A patch of protein surface that mixes oily side chains with acidic ones poses two problems at once. A binder has to cover the hydrocarbon, yet any carboxylate it shields from water needs a new polar partner. The site here, on a bacterial HMA domain-containing protein, is such a patch, with leucines and a valine on helices alongside glutamates and aspartates. The binder is a nanobody. All structures and binding outcomes below are computed predictions, with no laboratory measurement behind them.

The target sequence: MKYKVNLSGLHCKGCRNLIKLSLEEADFANVQVNPEKKTAMFETDNKPEEIKKILDKVFKDLKGYGYSNIVNDE

The starting nanobody: QVQLVESGGGLVQPGGSLRLSCAASRSIAGIHRVGWYRQAPGKERESVASHGILGKTKYADSVKGRFTISRDNAKNTVYLQMNSLKPEDTAVYYCTTLNRVTLETSWGQGTQVTVSS

Computed backbone of the complex, before any changes:
């Protein structure tokens, strides 16, 4: 299943790298971060409620960054 | 740059245990992935363990169940607990960090582990 989220806090060089690598370490596949649109896209077999739990934990450790609006993008 | 200093290596008998420590010169919390590599004589350097986001760990198949990576961010220290050591674990062990923002890596100078009767 393919999902998209909106990102906040992308104000620096390397923000793309940080978000992409952090999501990959959380076992999301095919992670793509678009800094201009402030979106991330990824693939997972997790259900939306599980995706939210994972993303909440990831972004808790990434001070100054946030996410919203988890959308199935298939 | 993060400077890394490994300690805790030595000579140990097969089946024994060692705990490696890696002191970092700066904070390794947040944006850093940390890990351990090793290099045996005549072999290429190989990844042993990594400690990433959410405390997730990954291990080489050859060490799974025997080695445990951990970190103490308050002390800027990474650990590798090595149990049930085998002669094939003999190598120089290196601590590493990856800065996820810059993609820069840092390496320690290594600590020798020798598993021999």
């Amino acid at each position: 299943m393919k999902y998209k989220v909106n990102l906040s806090g992308l104000h620096c060089k390397g923000c793309r790298n940080l978000i992409k690598l952090s999501l990959e370490e959380a076992d999301f596949a095919n992670v793509q971060v678009n800094p201009e649109k402030k979106t991330a896209m990824f693939e997972t077999d997790n259900k939306p409620e599980e995706i939210k739990k994972i993303l909440d934990k990831v972004f808790k450790d990434l001070k100054g960054y946030g996410y919203s609006n988890i959308v199935n993008d298939e | 740059q993060v400077q890394l200093v490994e300690s805790g290596g030595g000579l140990v008998q097969p089946g024994g245990s060692l705990r490696l420590s890696c002191a970092a010169s700066r904070s390794i919390a947040g944006i850093h992935r940390v890990g351990w590599y090793r290099q045996a004589p005549g072999k290429e350097r190989e990844s042993v363990a990594s400690h990433g986001i959410l405390g997730k760990t990954k291990y080489a198949d050859s060490v799974k169940g025997r080695f445990t990576i951990s970190r103490d961010n308050a002390k800027n220290t990474v650990y590798l607990q090595m149990n049930s050591l085998k002669p094939e674990d003999t190598a120089v062990y290196y601590c590493t960090t990856l800065n996820r923002v810059t993609l820069e890596t840092s390496w320690g100078q290594g600590t020798q582990v020798t598993v021999s009767s």

Residues are numbered sequentially along each chain, so the nanobody's numbers follow no antibody scheme. In the starting model, its CDR3 loop lies against the target's Gly14, Asn17, Leu18 and Leu21, while CDR2 reaches Glu25, Asp27, Lys57 and Val58. The binder's Arg33 and Arg100 both form salt bridges with Glu25. Each variant is built on the best design so far, called the reference, and compared with it.

For isoleucine in place of the binder's Leu54, the prediction is that binding is sharply down. This CDR2 leucine rests against the target's Lys57 and Val58, and the variant has no reliable bound arrangement. Isoleucine is just as oily but branches closer to the backbone, so shape may matter here.

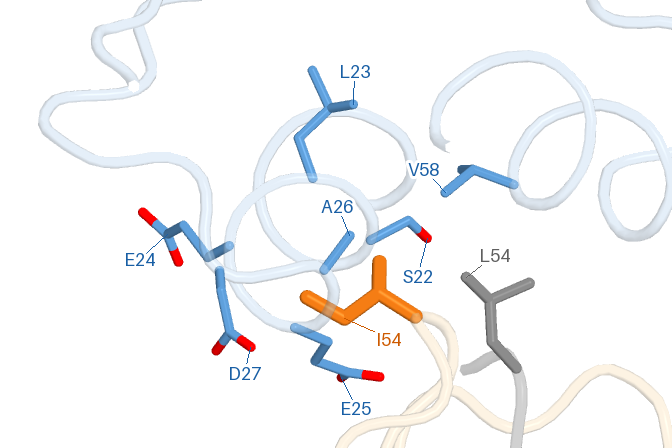
Isoleucine in place of Leu54, overlaid on the reference pose near the target's Glu25 and Val58, with the old side chain gray, the new one orange and target residues blue. These views use one predicted model apiece and draw its polar contacts as dashes; only those that persist from model to model count as bonds in the text.

With arginine in place of Lys58, also in CDR2, predicted binding is much worsened. The lysine only grazes the target's Asp27, and the variant cannot be placed with confidence. The positive charge is conserved, and the contacts do not explain the loss.

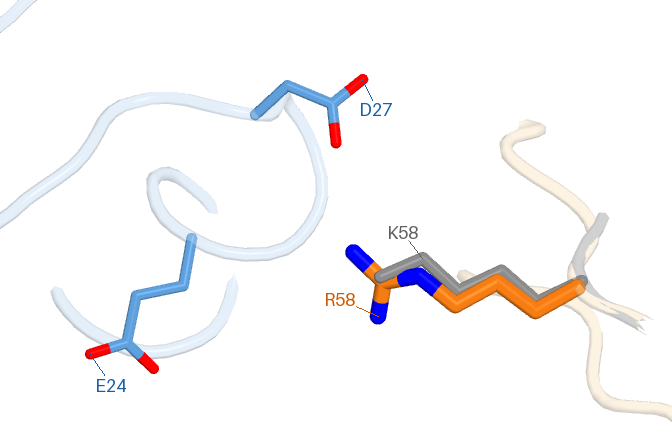
Arginine in place of Lys58, overlaid on the reference pose near the target's Glu24 and Asp27.

Given glutamate in place of Ile53, the binder is expected to bind far more weakly. This CDR2 isoleucine leans on the target's Glu25 and hydrogen-bonds to it through the backbone. No convincing complex emerges, perhaps because the mutation sets one negative charge beside another.

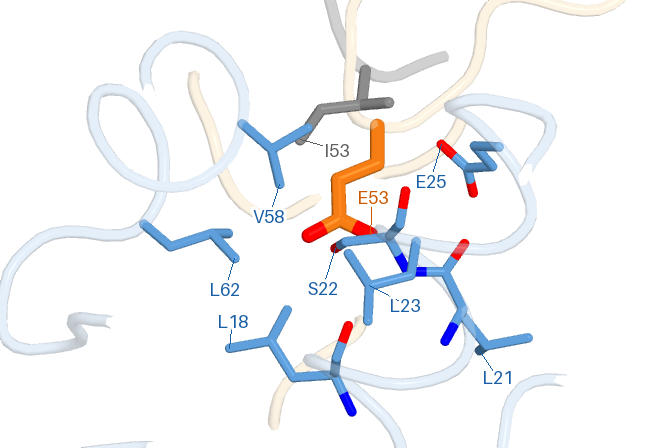
Glutamate in place of Ile53, overlaid on the reference pose near the target's Glu25 and Leu62.

Valine in place of Leu54 likely makes a much poorer binder, according to the model. The leucine's contacts with the target's Lys57 and Val58 give way to an uncertain placement. Like isoleucine, valine branches early, which suggests that this position needs reach and a slender base.

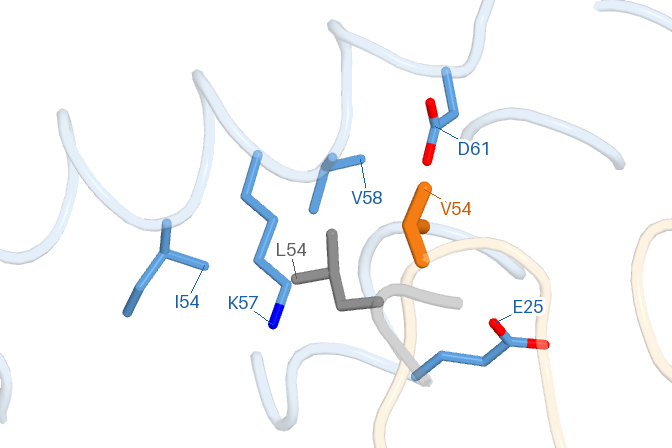
Valine in place of Leu54, with the target's Glu25, Lys57, Val58 and Asp61.

The next variant combines serine in place of Ala29, arginine in place of Lys58 and tyrosine in place of Arg100. The computed call is that binding is up. Position 29, in CDR1, makes no lasting contact before or after, while Arg58 forms a salt bridge with the target's Asp27. In CDR3, Tyr100 keeps the backbone hydrogen bond to Leu18 and the contacts with Leu18 and Leu21, but meets Glu25 with a hydrogen bond instead of a salt bridge. Tyrosine plausibly suits this spot by offering a ring to the leucines and a hydroxyl to the acid.

The neighbors adjust too. The binder's Arg33 lets go of Glu25 and Ile53 stops leaning on it, while Leu54 gains contact with Ser22 and Glu25, including a backbone hydrogen bond to the latter. No single mutation can claim the gain, and Arg58, harmful alone, evidently depends on context. All three are carried into the new reference.

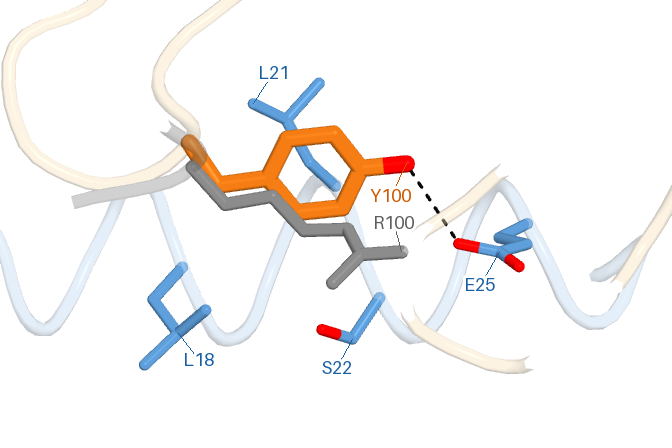
Tyrosine in place of Arg100, with the target's Leu18, Leu21, Ser22 and Glu25.

With glutamine in place of Leu54, tyrosine in place of Gly55 and threonine in place of Lys56, the modelled verdict is a steep decline. In the reference, all three positions make backbone hydrogen bonds with the target's Glu25. Leu54 also covers Ser22, Val58 and Asp61, and Lys56 pairs with Asp27. The variant finds no dependable fit, and the blame cannot be divided among the mutations.

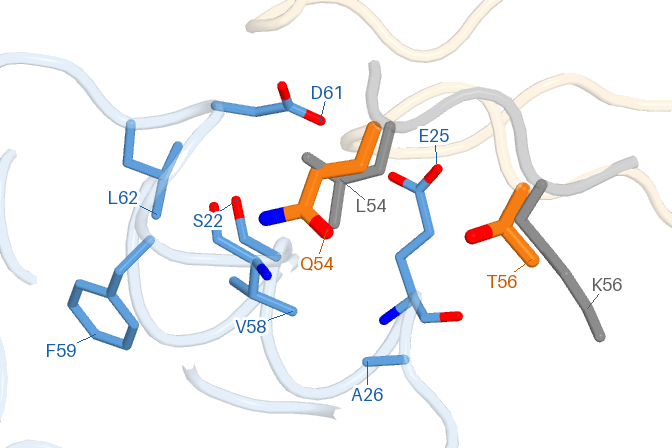
Glutamine in place of Leu54 and threonine in place of Lys56, overlaid on the reference pose near the target's Ser22, Glu25 and Val58.

Following a change to tyrosine in place of Gly52, the binder is predicted to hold the target much more weakly. This CDR2 glycine just brushes the target's Glu25, and the variant's position is left unresolved. There may be no room for a ring, or the loop may need glycine's flexibility.

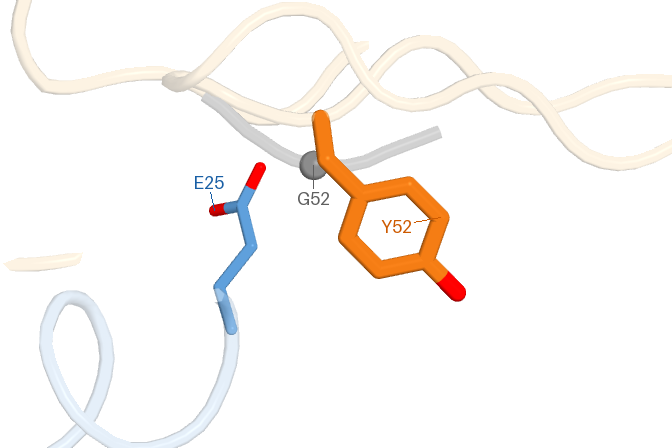
Tyrosine in place of Gly52, with the target's Glu25.

Tyrosine in place of Leu98 gives what is expected to be a far worse binder. The CDR3 leucine has only a glancing contact with the target's Leu21, and the variant yields no trustworthy complex. A light contact apparently need not mean spare room.

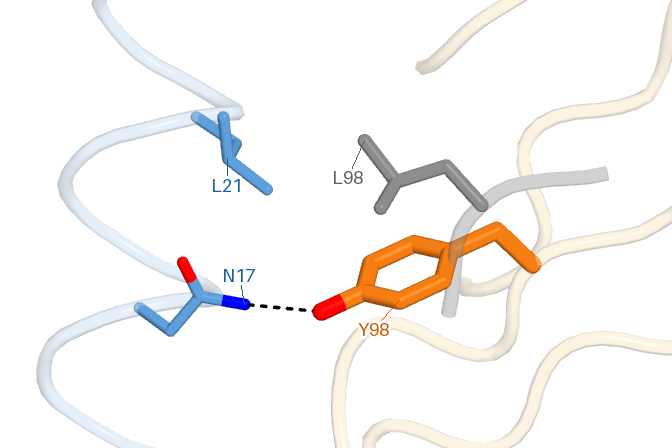
Tyrosine in place of Leu98, with the target's Asn17 and Leu21.

For isoleucine in place of Lys56, predicted binding is about flat. Isoleucine keeps the backbone hydrogen bond and the contact with the target's Glu25 but gives up the salt bridge with Asp27. Elsewhere, the binder's Leu54 leaves Ser22 and Gly55 loses its bond to Glu25, while Arg58 gains one to the Glu25 backbone. The lysine's charge seems dispensable, perhaps because Arg58 also serves Asp27. The reference keeps Lys56.

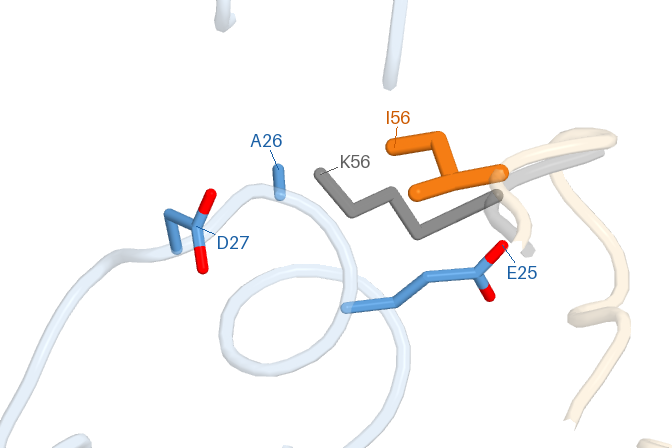
Isoleucine in place of Lys56, with the target's Glu25, Ala26 and Asp27.

With glutamine in place of Leu103, computed binding is greatly worsened. This CDR3 leucine lies against the target's Asn17, and the variant has no well-defined bound state. An amide might look like a natural partner for asparagine, but the leucine's nonpolar surface appears to be more useful.

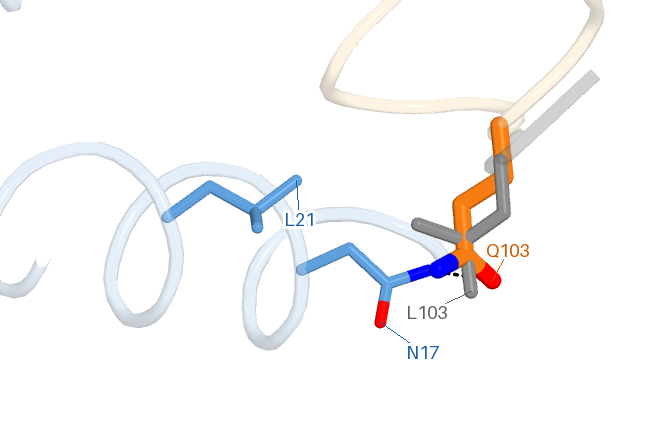
Glutamine in place of Leu103, with the target's Asn17 and Leu21.

Given phenylalanine in place of Tyr100, the binder is modelled as binding far more weakly, with no reliable placement. The mutation removes only the hydroxyl, leaving a ring that could still cover the target's Leu18 and Leu21. That points to the hydrogen bond with Glu25 as the important loss.

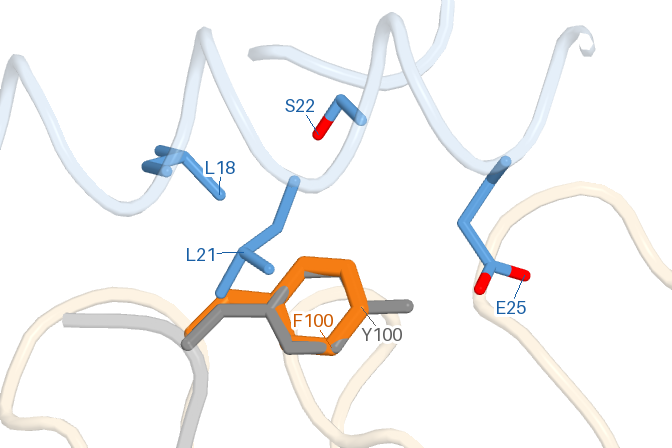
Phenylalanine in place of Tyr100, with the target's Leu18, Leu21 and Glu25.

Tyrosine in place of Ile31 likely makes a better binder, the model suggests. In the reference this CDR1 isoleucine scarcely reaches the target's Leu18, whereas tyrosine settles against it. The larger side chain probably closes a gap over the hydrophobic surface. Tyr31 joins the reference.

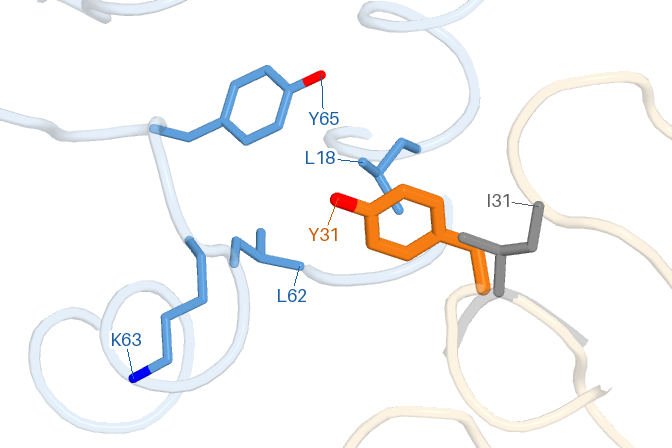
Tyrosine in place of Ile31, with the target's Leu18, Leu62, Lys63 and Tyr65.

The prediction for leucine in place of Tyr100 is that binding is far down, with no clear complex. Leucine could match the oily character of the target's Leu18 and Leu21, but it has no side-chain group to replace tyrosine's hydrogen bond with Glu25.

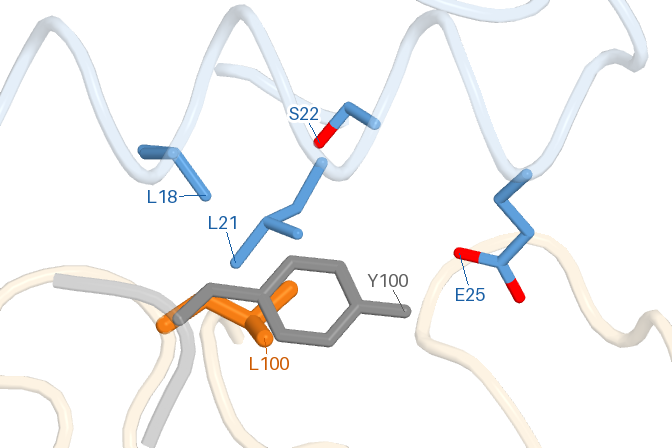
Leucine in place of Tyr100, with the target's Leu18, Leu21 and Glu25.

With isoleucine in place of Tyr100, the computed verdict is much worse binding, and the fit is again uncertain. Arginine and tyrosine, which both support a complex, can each cover the target's leucines and donate a hydrogen bond to Glu25. Phenylalanine, leucine and isoleucine all lack that polar tip, which probably explains their shared result.

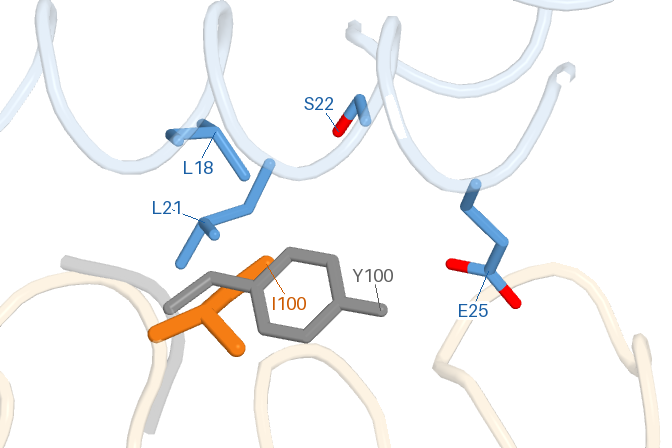
Isoleucine in place of Tyr100, with the target's Leu18, Leu21 and Glu25.

Following a change to tyrosine in place of His32, the binder is predicted to bind more strongly. Neither side chain at this CDR1 position makes a persistent contact with the target, so the interface does not explain the gain. An effect on loop shape is one possibility. Tyr32 is carried forward.

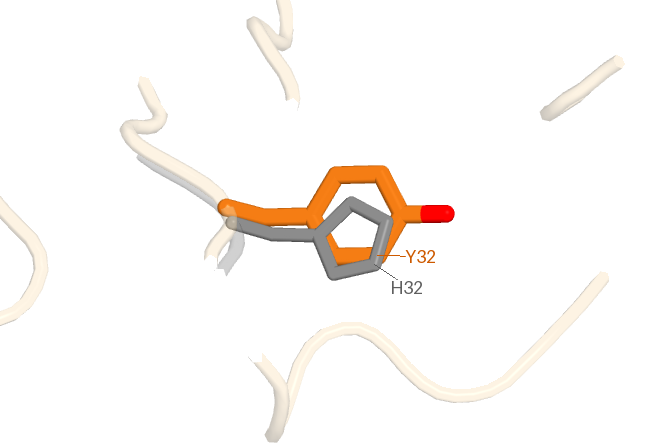
Tyrosine in place of His32, with no target residue close enough to be drawn.

Leucine in place of Tyr31, tryptophan in place of Leu54 and aspartate in place of Leu98 together make what is expected to be a much poorer binder. The original residues touch the target's Leu18, the patch around Val58 and, lightly, Leu21, respectively. The variant has no credible placement. Lost coverage, excess bulk or a charge beside a leucine could each be responsible.

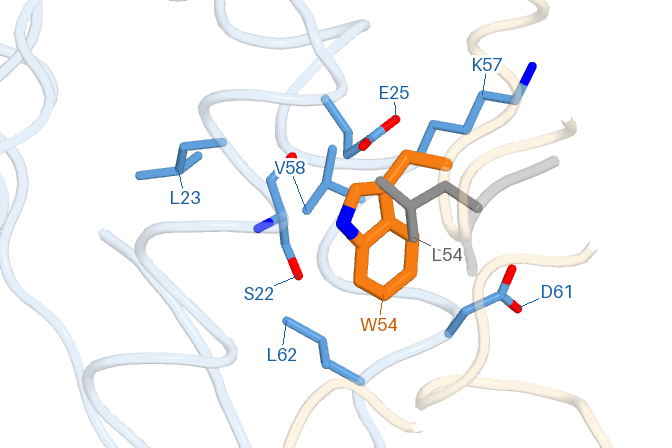
Tryptophan in place of Leu54, with the target's Ser22, Glu25, Val58 and Asp61.

For lysine in place of Tyr31, lysine in place of Gly52 and aspartate in place of Gly55, modelled binding is steeply down, and no dependable complex forms. The variant removes the ring from the target's Leu18 and replaces both glycines near Glu25, one with an acid that could repel it. These effects cannot be separated.

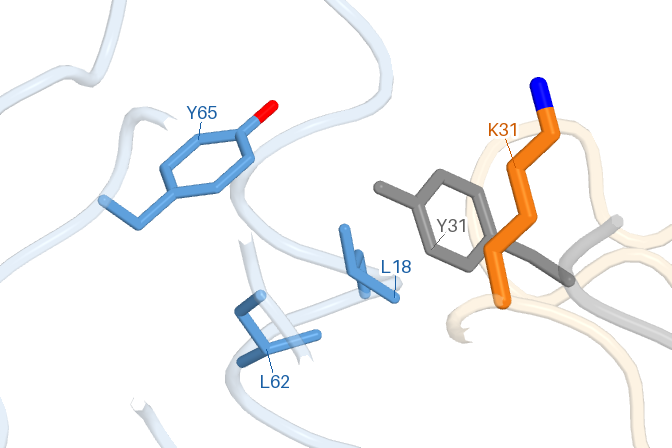
Lysine in place of Tyr31, with the target's Leu18, Leu62 and Tyr65.

With leucine in place of Ile28, phenylalanine in place of Ile53 and methionine in place of Leu54, predicted binding is improved. Position 28, in CDR1, has no lasting target contact in either form. Phe53 keeps the backbone hydrogen bond to Glu25 and adds contact with the target's Asp61 and Leu62. Met54 preserves leucine's contacts with Ser22, Glu25, Val58 and Asp61, along with its backbone bond. The ring's added coverage is a plausible source of the gain, though no variant isolates it. All three mutations are kept.

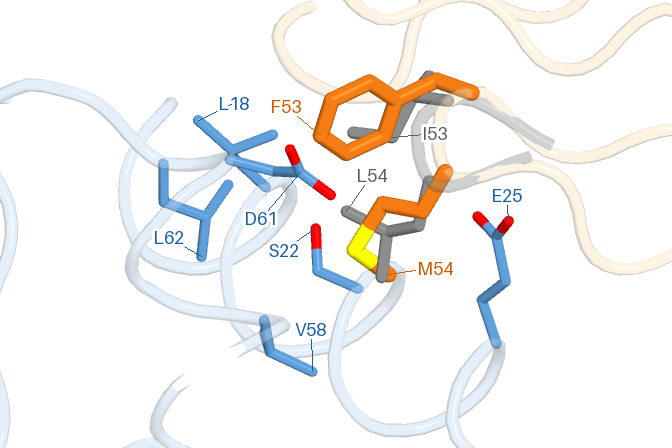
Phenylalanine in place of Ile53 and methionine in place of Leu54, with the target's Ser22, Glu25, Val58, Asp61 and Leu62.

That variant is the best overall, with a confidently modelled interface and far better predicted binding than the start. It carries Leu28, Ser29, Tyr31, Tyr32, Phe53, Met54, Arg58 and Tyr100.

Its sequence: QVQLVESGGGLVQPGGSLRLSCAASRSLSGYYRVGWYRQAPGKERESVASHGFMGKTRYADSVKGRFTISRDNAKNTVYLQMNSLKPEDTAVYYCTTLNYVTLETSWGQGTQVTVSS

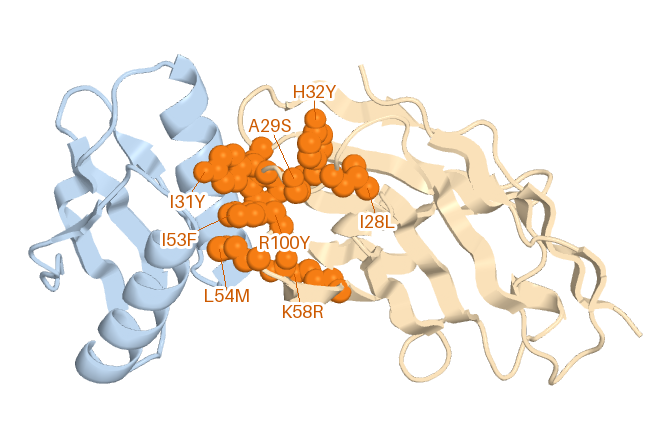
The whole final complex, with the target pale blue, the binder pale orange and side chains that differ from the start as orange spheres.

The predictions favor a binder that surrounds the target's Glu25 with hydrogen bonds while covering the hydrophobic surface nearby. Binder positions 53 to 56 supply backbone bonds, and position 100 needs a side chain such as tyrosine that covers Leu18 and Leu21 and ends in a donor. Tyrosine at 31 adds cover for Leu18, while Val101 and Leu103 lie along the same helix around Asn17. Tyrosine at 32 helps without a steady contact. The best design also has an aromatic ring at 53 against Leu62, and a flexible hydrophobic chain at 54 against Val58, where leucine serves too. Arginine at 58 pairs with Asp27, though it fails as a lone change to the start, and the charge at 56 appears optional.

The predictions argue against a purely nonpolar side chain at 100, early branching at 54, an acid at 53, a bulky ring at 52 or 98, and a polar replacement such as glutamine at 103.